# Designing a minibinder against an archaeal L7Ae family protein

The target was a ribosomal L7Ae/L30e/S12e/Gadd45 family protein from Candidatus Aenigmatarchaeota archaeon.

Target sequence: MDIIEKLPALNHTVGTNEVVKGIKAGRIDMVVFAKNCPEFLVKKIKETKSIEMYIFNGDQKNLGTRLGKPFPVALVGYENKGDHKSVIY

Starting binder: SGEREALSKLLVPLFEEAEDYVRRADAAVKARASWAAVKALLDEMKKIIDRMVRLLKDEKDKKHLRELRDLTYGHFRRRVLAQQ

A model of the two together, with the target as the first chain:
Amino acid sequence: MDIIEKLPALNHTVGTNEVVKGIKAGRIDMVVFAKNCPEFLVKKIKETKSIEMYIFNGDQKNLGTRLGKPFPVALVGYENKGDHKSVIY
Amino acid sequence: SGEREALSKLLVPLFEEAEDYVRRADAAVKARASWAAVKALLDEMKKIIDRMVRLLKDEKDKKHLRELRDLTYGHFRRRVLAQQ
Repeated sequence: MDIIEKLPALNHTVGTNEVVKGIKAGRIDMVVFAKNCPEFLVKKIKETKSIEMYIFNGDQKNLGTRLGKPFPVALVGYENKGDHKSVIY
Repeated sequence: SGEREALSKLLVPLFEEAEDYVRRADAAVKARASWAAVKALLDEMKKIIDRMVRLLKDEKDKKHLRELRDLTYGHFRRRVLAQQ
């Protein structure tokens, strides 16, 4: 998986259950993991659907801060609203 | 393998439950609840994380879960103190 420095400026979803639900519904087509996201969560996302997956260049604390959350975030989902690559450079 | 699949089936729902307690704690802080009320929710998250740590075999995953647990307490404690 590619490592990214910037997160998409798109509606995001946090919470493993909500991300999985969004993937199955076709609403979420990209997931970003913290560098230290537990492997069993990465595996859960991979087995849910083949979608774009990236690693944020930061741990769960850094990802939480970047998302404006007052708690660490292991993974985050993004809605299918366009070309993610042009915004995650 | 079958062992990893069985473990994942157990661990994912536990982690989702832990995430739910964190969301409840966030809501409690936003509602100006006392540290005691917020901590009670985080204590439930801790019980779940500690159970997951005991079930895991991968020491790297154990370490990351312990970090998540400890950082979460620290974040919420600081938020509550800053509101007082």

All structures and binding effects here came from computation, not from experiment.

## E16Q and H75F

Changing the binder's E16 to glutamine and H75 to phenylalanine left predicted affinity about level. On helix 1, Q16 lay against the target's T16 and N17, as glutamate had. On helix 3, F75 kept the histidine's contacts with target K61 and P72 but traded P70 for F71. The starting binder remained the reference, the best design so far.

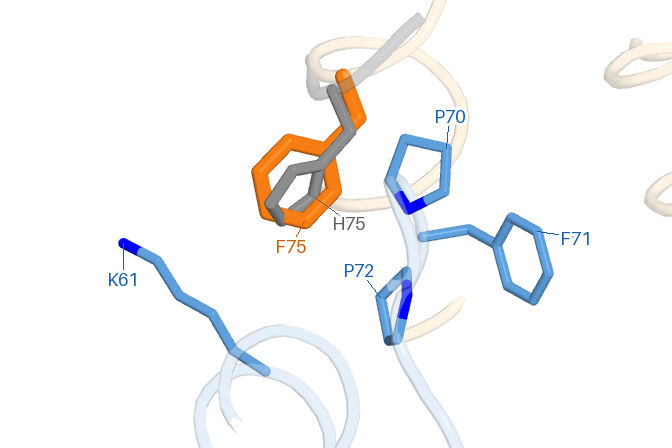
H75F beside target K61, P70, F71 and P72, with the old side chain gray, the new one orange and target residues blue. In every panel, a dashed line is a polar contact in that particular model; a bond that most other predictions lack is treated as absent in the text.

## L11I and E16L

With L11I and E16L, both on helix 1, predicted affinity fell sharply. L11 had rested against target F40, and E16 against T16 and N17. The new complex could not be modelled reliably, so its contacts offered no explanation, and neither change was kept.

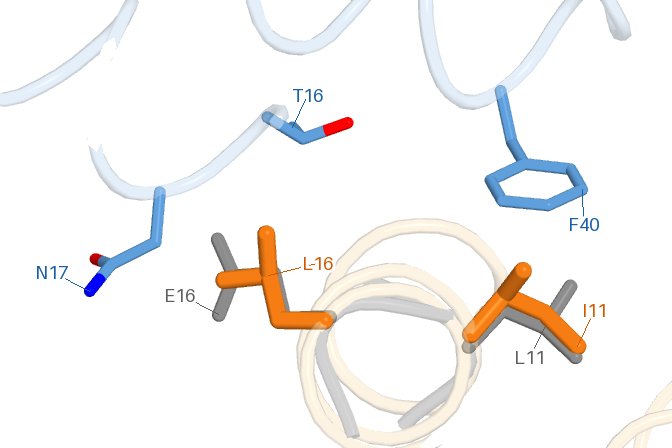
L11I and E16L laid onto the reference pose, near target T16, N17 and F40.

## L68F and H75S

L68F and H75S, on helix 3, brought a large predicted gain. F68 met target P72 as leucine had, but with a broad ring suited to lying against proline. S75 gave up histidine's contacts with K61 and P72 and hydrogen-bonded to the backbone of P70. Binder E67 also gained a hydrogen bond to target N36. Either change might have been responsible, and the pair became the reference.

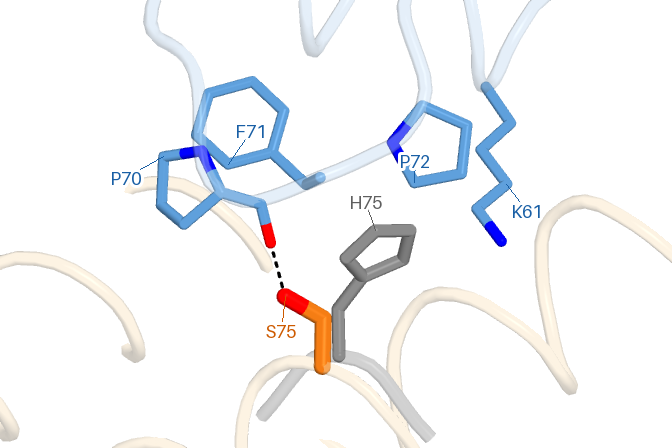
H75S with target K61, P70, F71 and P72.

## D58S

Predicted affinity held steady after D58S. Neither side chain at this binder loop position made lasting contact with the target, which probably explained the indifference. Elsewhere, binder F15 lost touch with target A74. The reference kept D58.

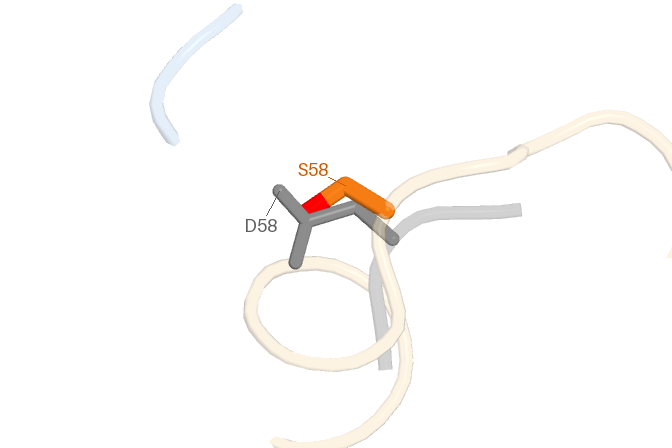
D58S, with no target residue near enough to be drawn.

## E16M and E19K

Combining E16M with E19K produced a large predicted loss, with no trustworthy model of the complex. Binder E16 had touched target T16 and N17, while E19 had nestled against G15 and T16, hydrogen-bonding to both the backbone and side chain of T16. Lysine cannot accept hydrogen bonds as glutamate does, a plausible cause, though E16M might have contributed. Both were discarded.

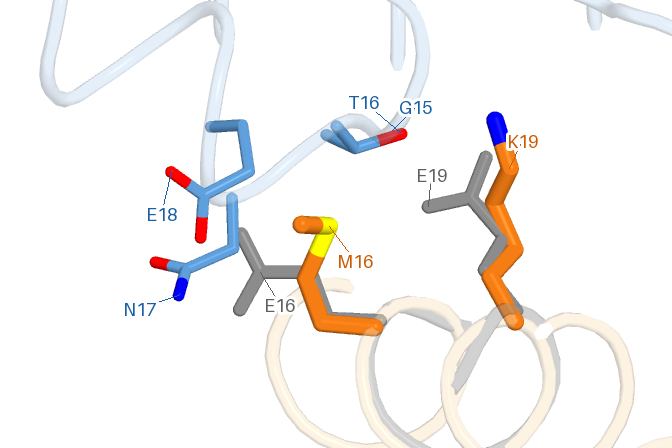
E16M and E19K laid onto the reference pose, beside target G15, T16, N17 and E18.

## M52I and H64L

Predicted affinity decreased steeply with M52I and H64L. On helix 2, I52 still touched target F40. On helix 3, L64 contacted target N36 and P38 but could not repeat histidine's hydrogen bond to the N36 backbone. Binder F15 also parted from A74, and binder D61 from P38. The loss could not be assigned to either change alone, and the reference stood.

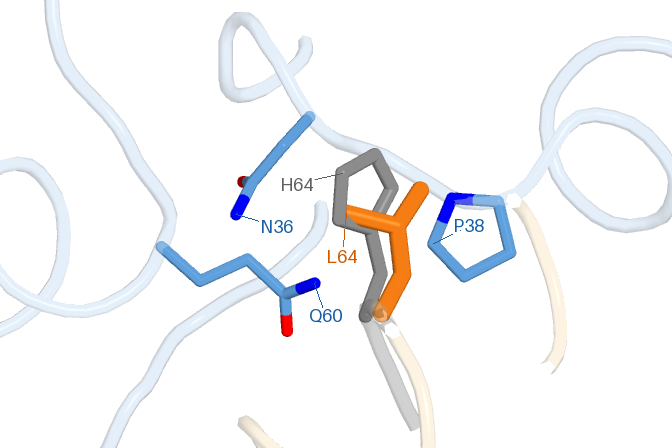
H64L with target N36, P38 and Q60.

## V22E and T72V

V22E on helix 1 and T72V on helix 3 led to a steep fall in predicted affinity, and the binder adopted a different pose. V22 had sat against target F71, whereas E22 only grazed P38. Position 72 went from brushing target P72 to resting on F40. A charge beside the nonpolar F71 ring may have disfavored the original arrangement, although V22E was not tested alone. The pair was dropped.

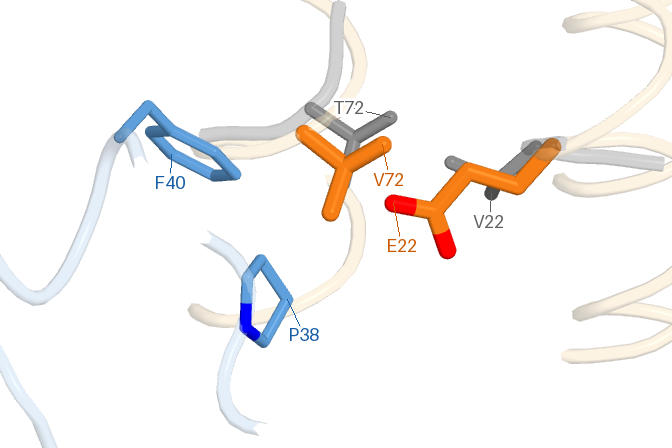
V22E and T72V near target P38 and F40, with the old binder laid onto the new pose.

## S8N and F76Y

Predicted affinity rose with S8N and F76Y. On helix 1, serine had only skimmed target F40 and K43, while the longer asparagine settled against F40. On helix 3, Y76 kept phenylalanine's contact with F71 and added P70.

Binder H64 also gained hydrogen bonds to target Q60. Meanwhile, F15 left target A74, D26 left F71, and D61 lost its hydrogen bond to the E39 backbone. Fuller coverage of the target's rings may have outweighed those losses. Both changes entered the reference.

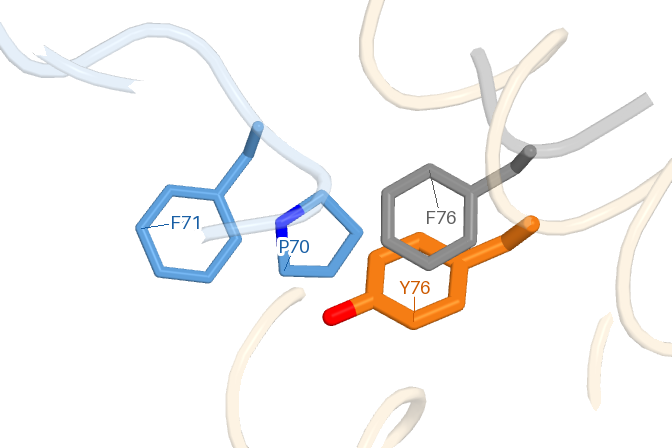
F76Y beside target P70 and F71.

## L11F and S75Y

A large predicted loss followed L11F and S75Y, and the binder could not be placed with confidence. L11 had touched target F40, and S75 had hydrogen-bonded to the P70 backbone. Both replacements were bulkier, but phenylalanine had been tolerated at 75 in an earlier design, so size there was not a sufficient explanation. Neither was retained.

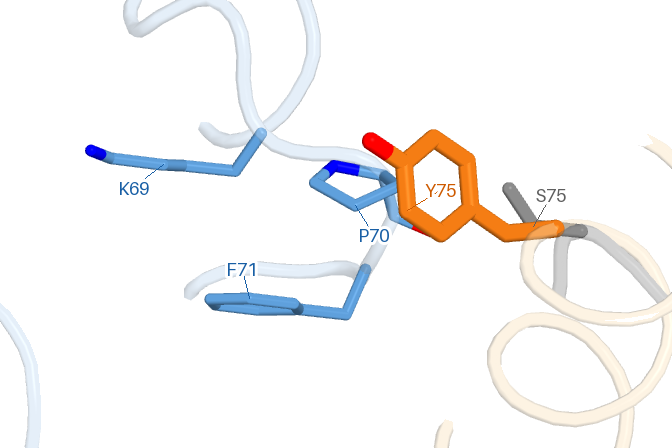
S75Y laid onto the reference pose, near target K69, P70 and F71.

## H64D

On its own, H64D made predicted affinity fall sharply. Histidine had spanned target N36, P38 and Q60, with hydrogen bonds to Q60. Aspartate reached only N36, though it hydrogen-bonded there. Binder D61 also lost P38, and E67 lost its hydrogen bond to Q60. A short, charged side chain seemed unable to cover this patch, so histidine stayed.

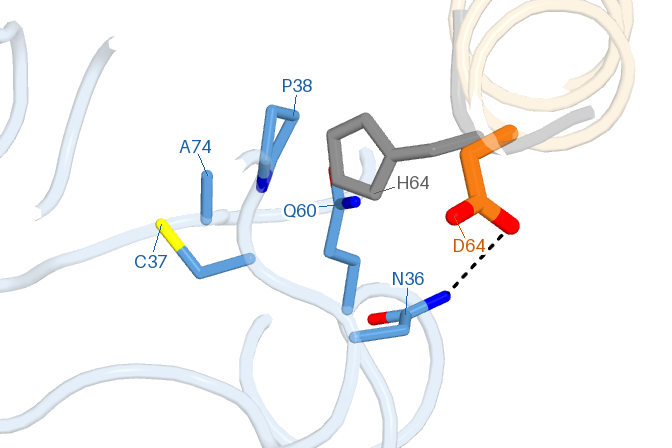
H64D among target N36, C37, P38, Q60 and A74.

## F15V

F15V, on helix 1, caused a large decrease in predicted affinity. Valine still touched target F40 and L41, but probably filled that hydrophobic site less completely. Binder E16 lost contact with T16, and R23 lost its salt bridge to target E18, although H64 gained a hydrogen bond to the N36 backbone. The reference kept F15.

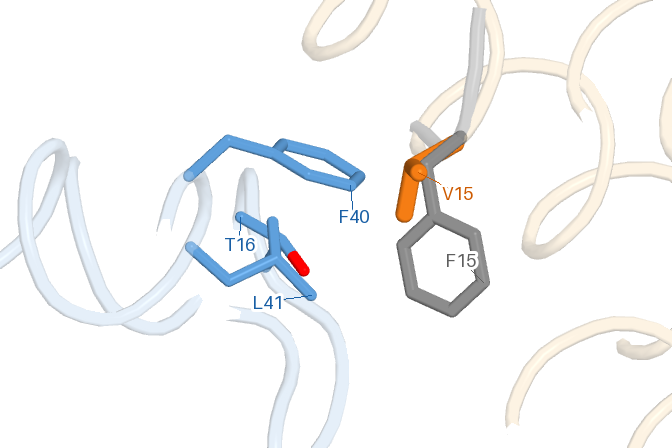
F15V with target T16, F40 and L41.

## H64F

Predicted affinity increased with H64F. Phenylalanine preserved the contacts with target N36, P38 and Q60 and extended to A74. Histidine's side-chain hydrogen bond to Q60 disappeared, while the one from the binder's backbone survived. Elsewhere, F15 lost target F40, T72 lost F71, and S75 sat less snugly against P70. Given the aspartate and leucine designs, broad coverage by a ring appeared to matter more here than side-chain hydrogen bonding. This design became the reference.

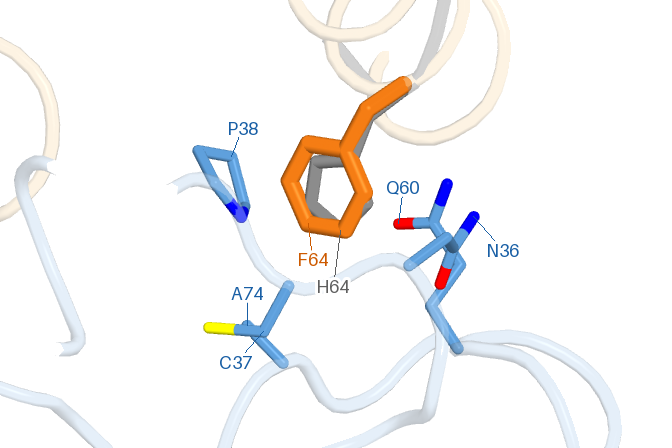
H64F among target N36, C37, P38, Q60 and A74.

## E16V

E16V made little difference to predicted affinity. Valine touched target T16 and N17 just as glutamate had, and binder F15 regained F40. Position 16 apparently needed no charge, which hinted that the partner changes drove the losses seen with E16L and E16M, though those longer side chains were never tested alone. The reference was unchanged.

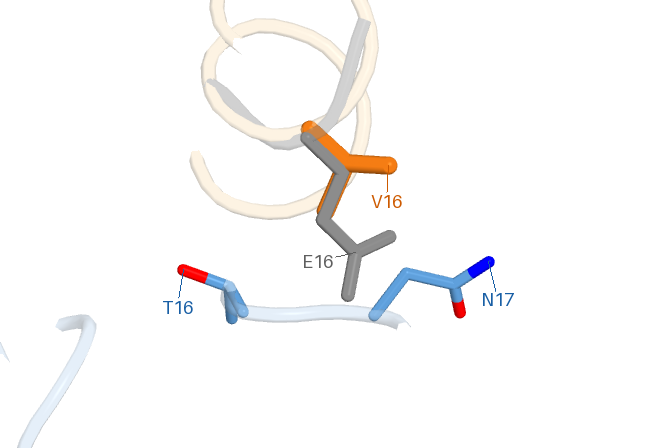
E16V beside target T16 and N17.

## F15Y

With F15Y, predicted affinity stayed about the same. Phenylalanine had contacted target L41, and tyrosine touched both L41 and F40. Set against the valine result, this suggested that the site favored a large ring and could accommodate a hydroxyl. F15 remained.

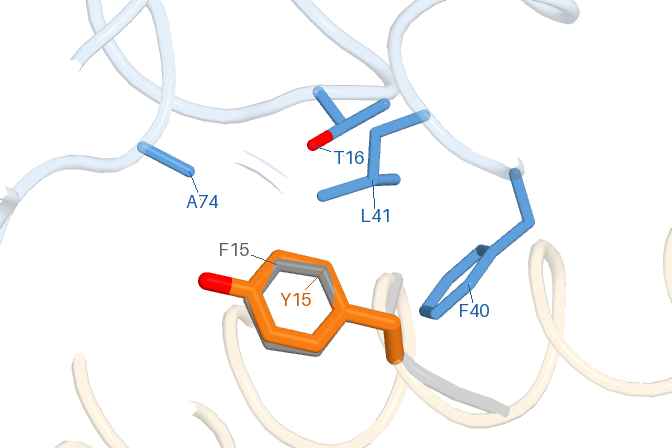
F15Y with target T16, F40, L41 and A74.

## R4M and Y76I

R4M and Y76I gave no clear predicted gain or loss. At position 4, on helix 1, neither residue engaged the target consistently. Y76 had covered target P70 and F71, whereas isoleucine merely brushed P70. Binder D26 picked up both of those residues and F15 reached A74, perhaps compensating. The changes were not adopted.

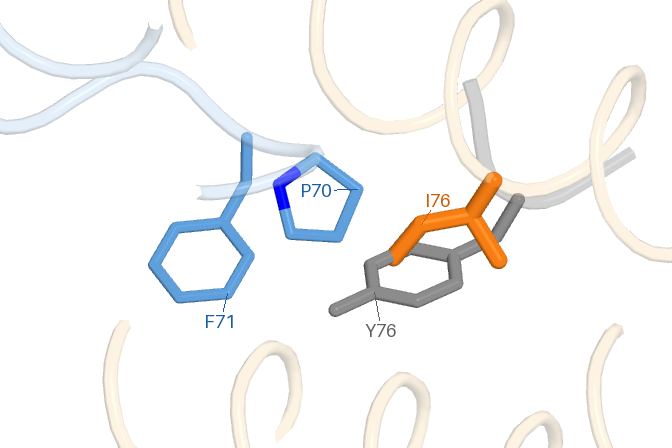
Y76I near target P70 and F71.

## R23E and E67L

Predicted affinity was essentially unmoved by R23E and E67L. On helix 1, E23 gave up arginine's salt bridge with target E18 and found no steady partner. On helix 3, L67 only grazed Q60, to which glutamate had hydrogen-bonded. Binder F15 regained F40. Both polar links seemed dispensable, and the reference stayed as it was.

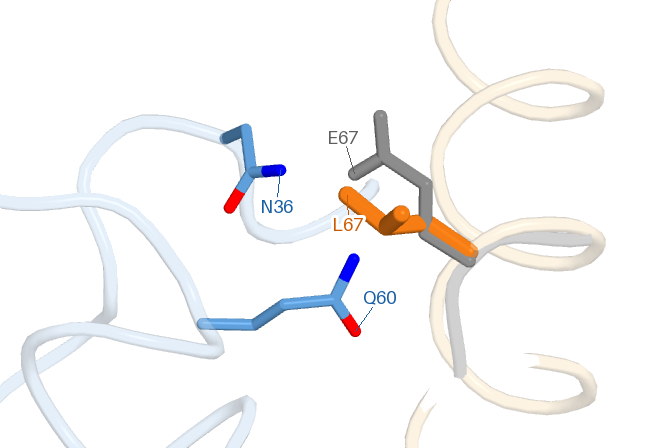
E67L near target N36 and Q60.

## What this target wants from a binder

The best design carried S8N, H64F, L68F, H75S and F76Y, with a large predicted gain over the start and a confidently modelled interface.

Final sequence: SGEREALNKLLVPLFEEAEDYVRRADAAVKARASWAAVKALLDEMKKIIDRMVRLLKDEKDKKFLREFRDLTYGSYRRRVLAQQ

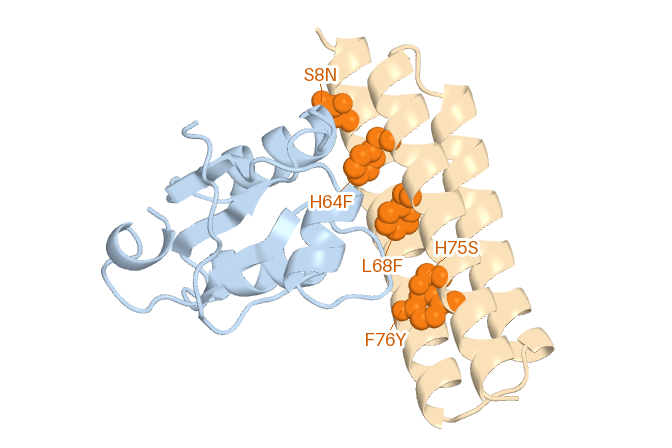
The final complex, with the target pale blue, the binder pale orange and side chains that differ from the start as orange spheres.

The predictions favored aromatic rings at binder position 64, across target N36, P38, Q60 and A74, and at position 15, against target L41 and F40. These had the clearest support from single changes.

Along target P70, F71 and P72, they favored F68 paired with a small hydrogen-bonding S75. Y76 helped in combination with N8, which met F40, but its ring appeared replaceable. Positions 4, 16, 23, 58 and 67 tolerated at least some substitutions.

Hydrophobic L11 and M52 at target F40, V22 at F71, and the hydrogen-bonding E19 at T16 looked worth preserving, although each was only altered alongside another change. Above all, the predictions argued against shrinking the side chain at binder position 15 or placing a short acidic one at 64.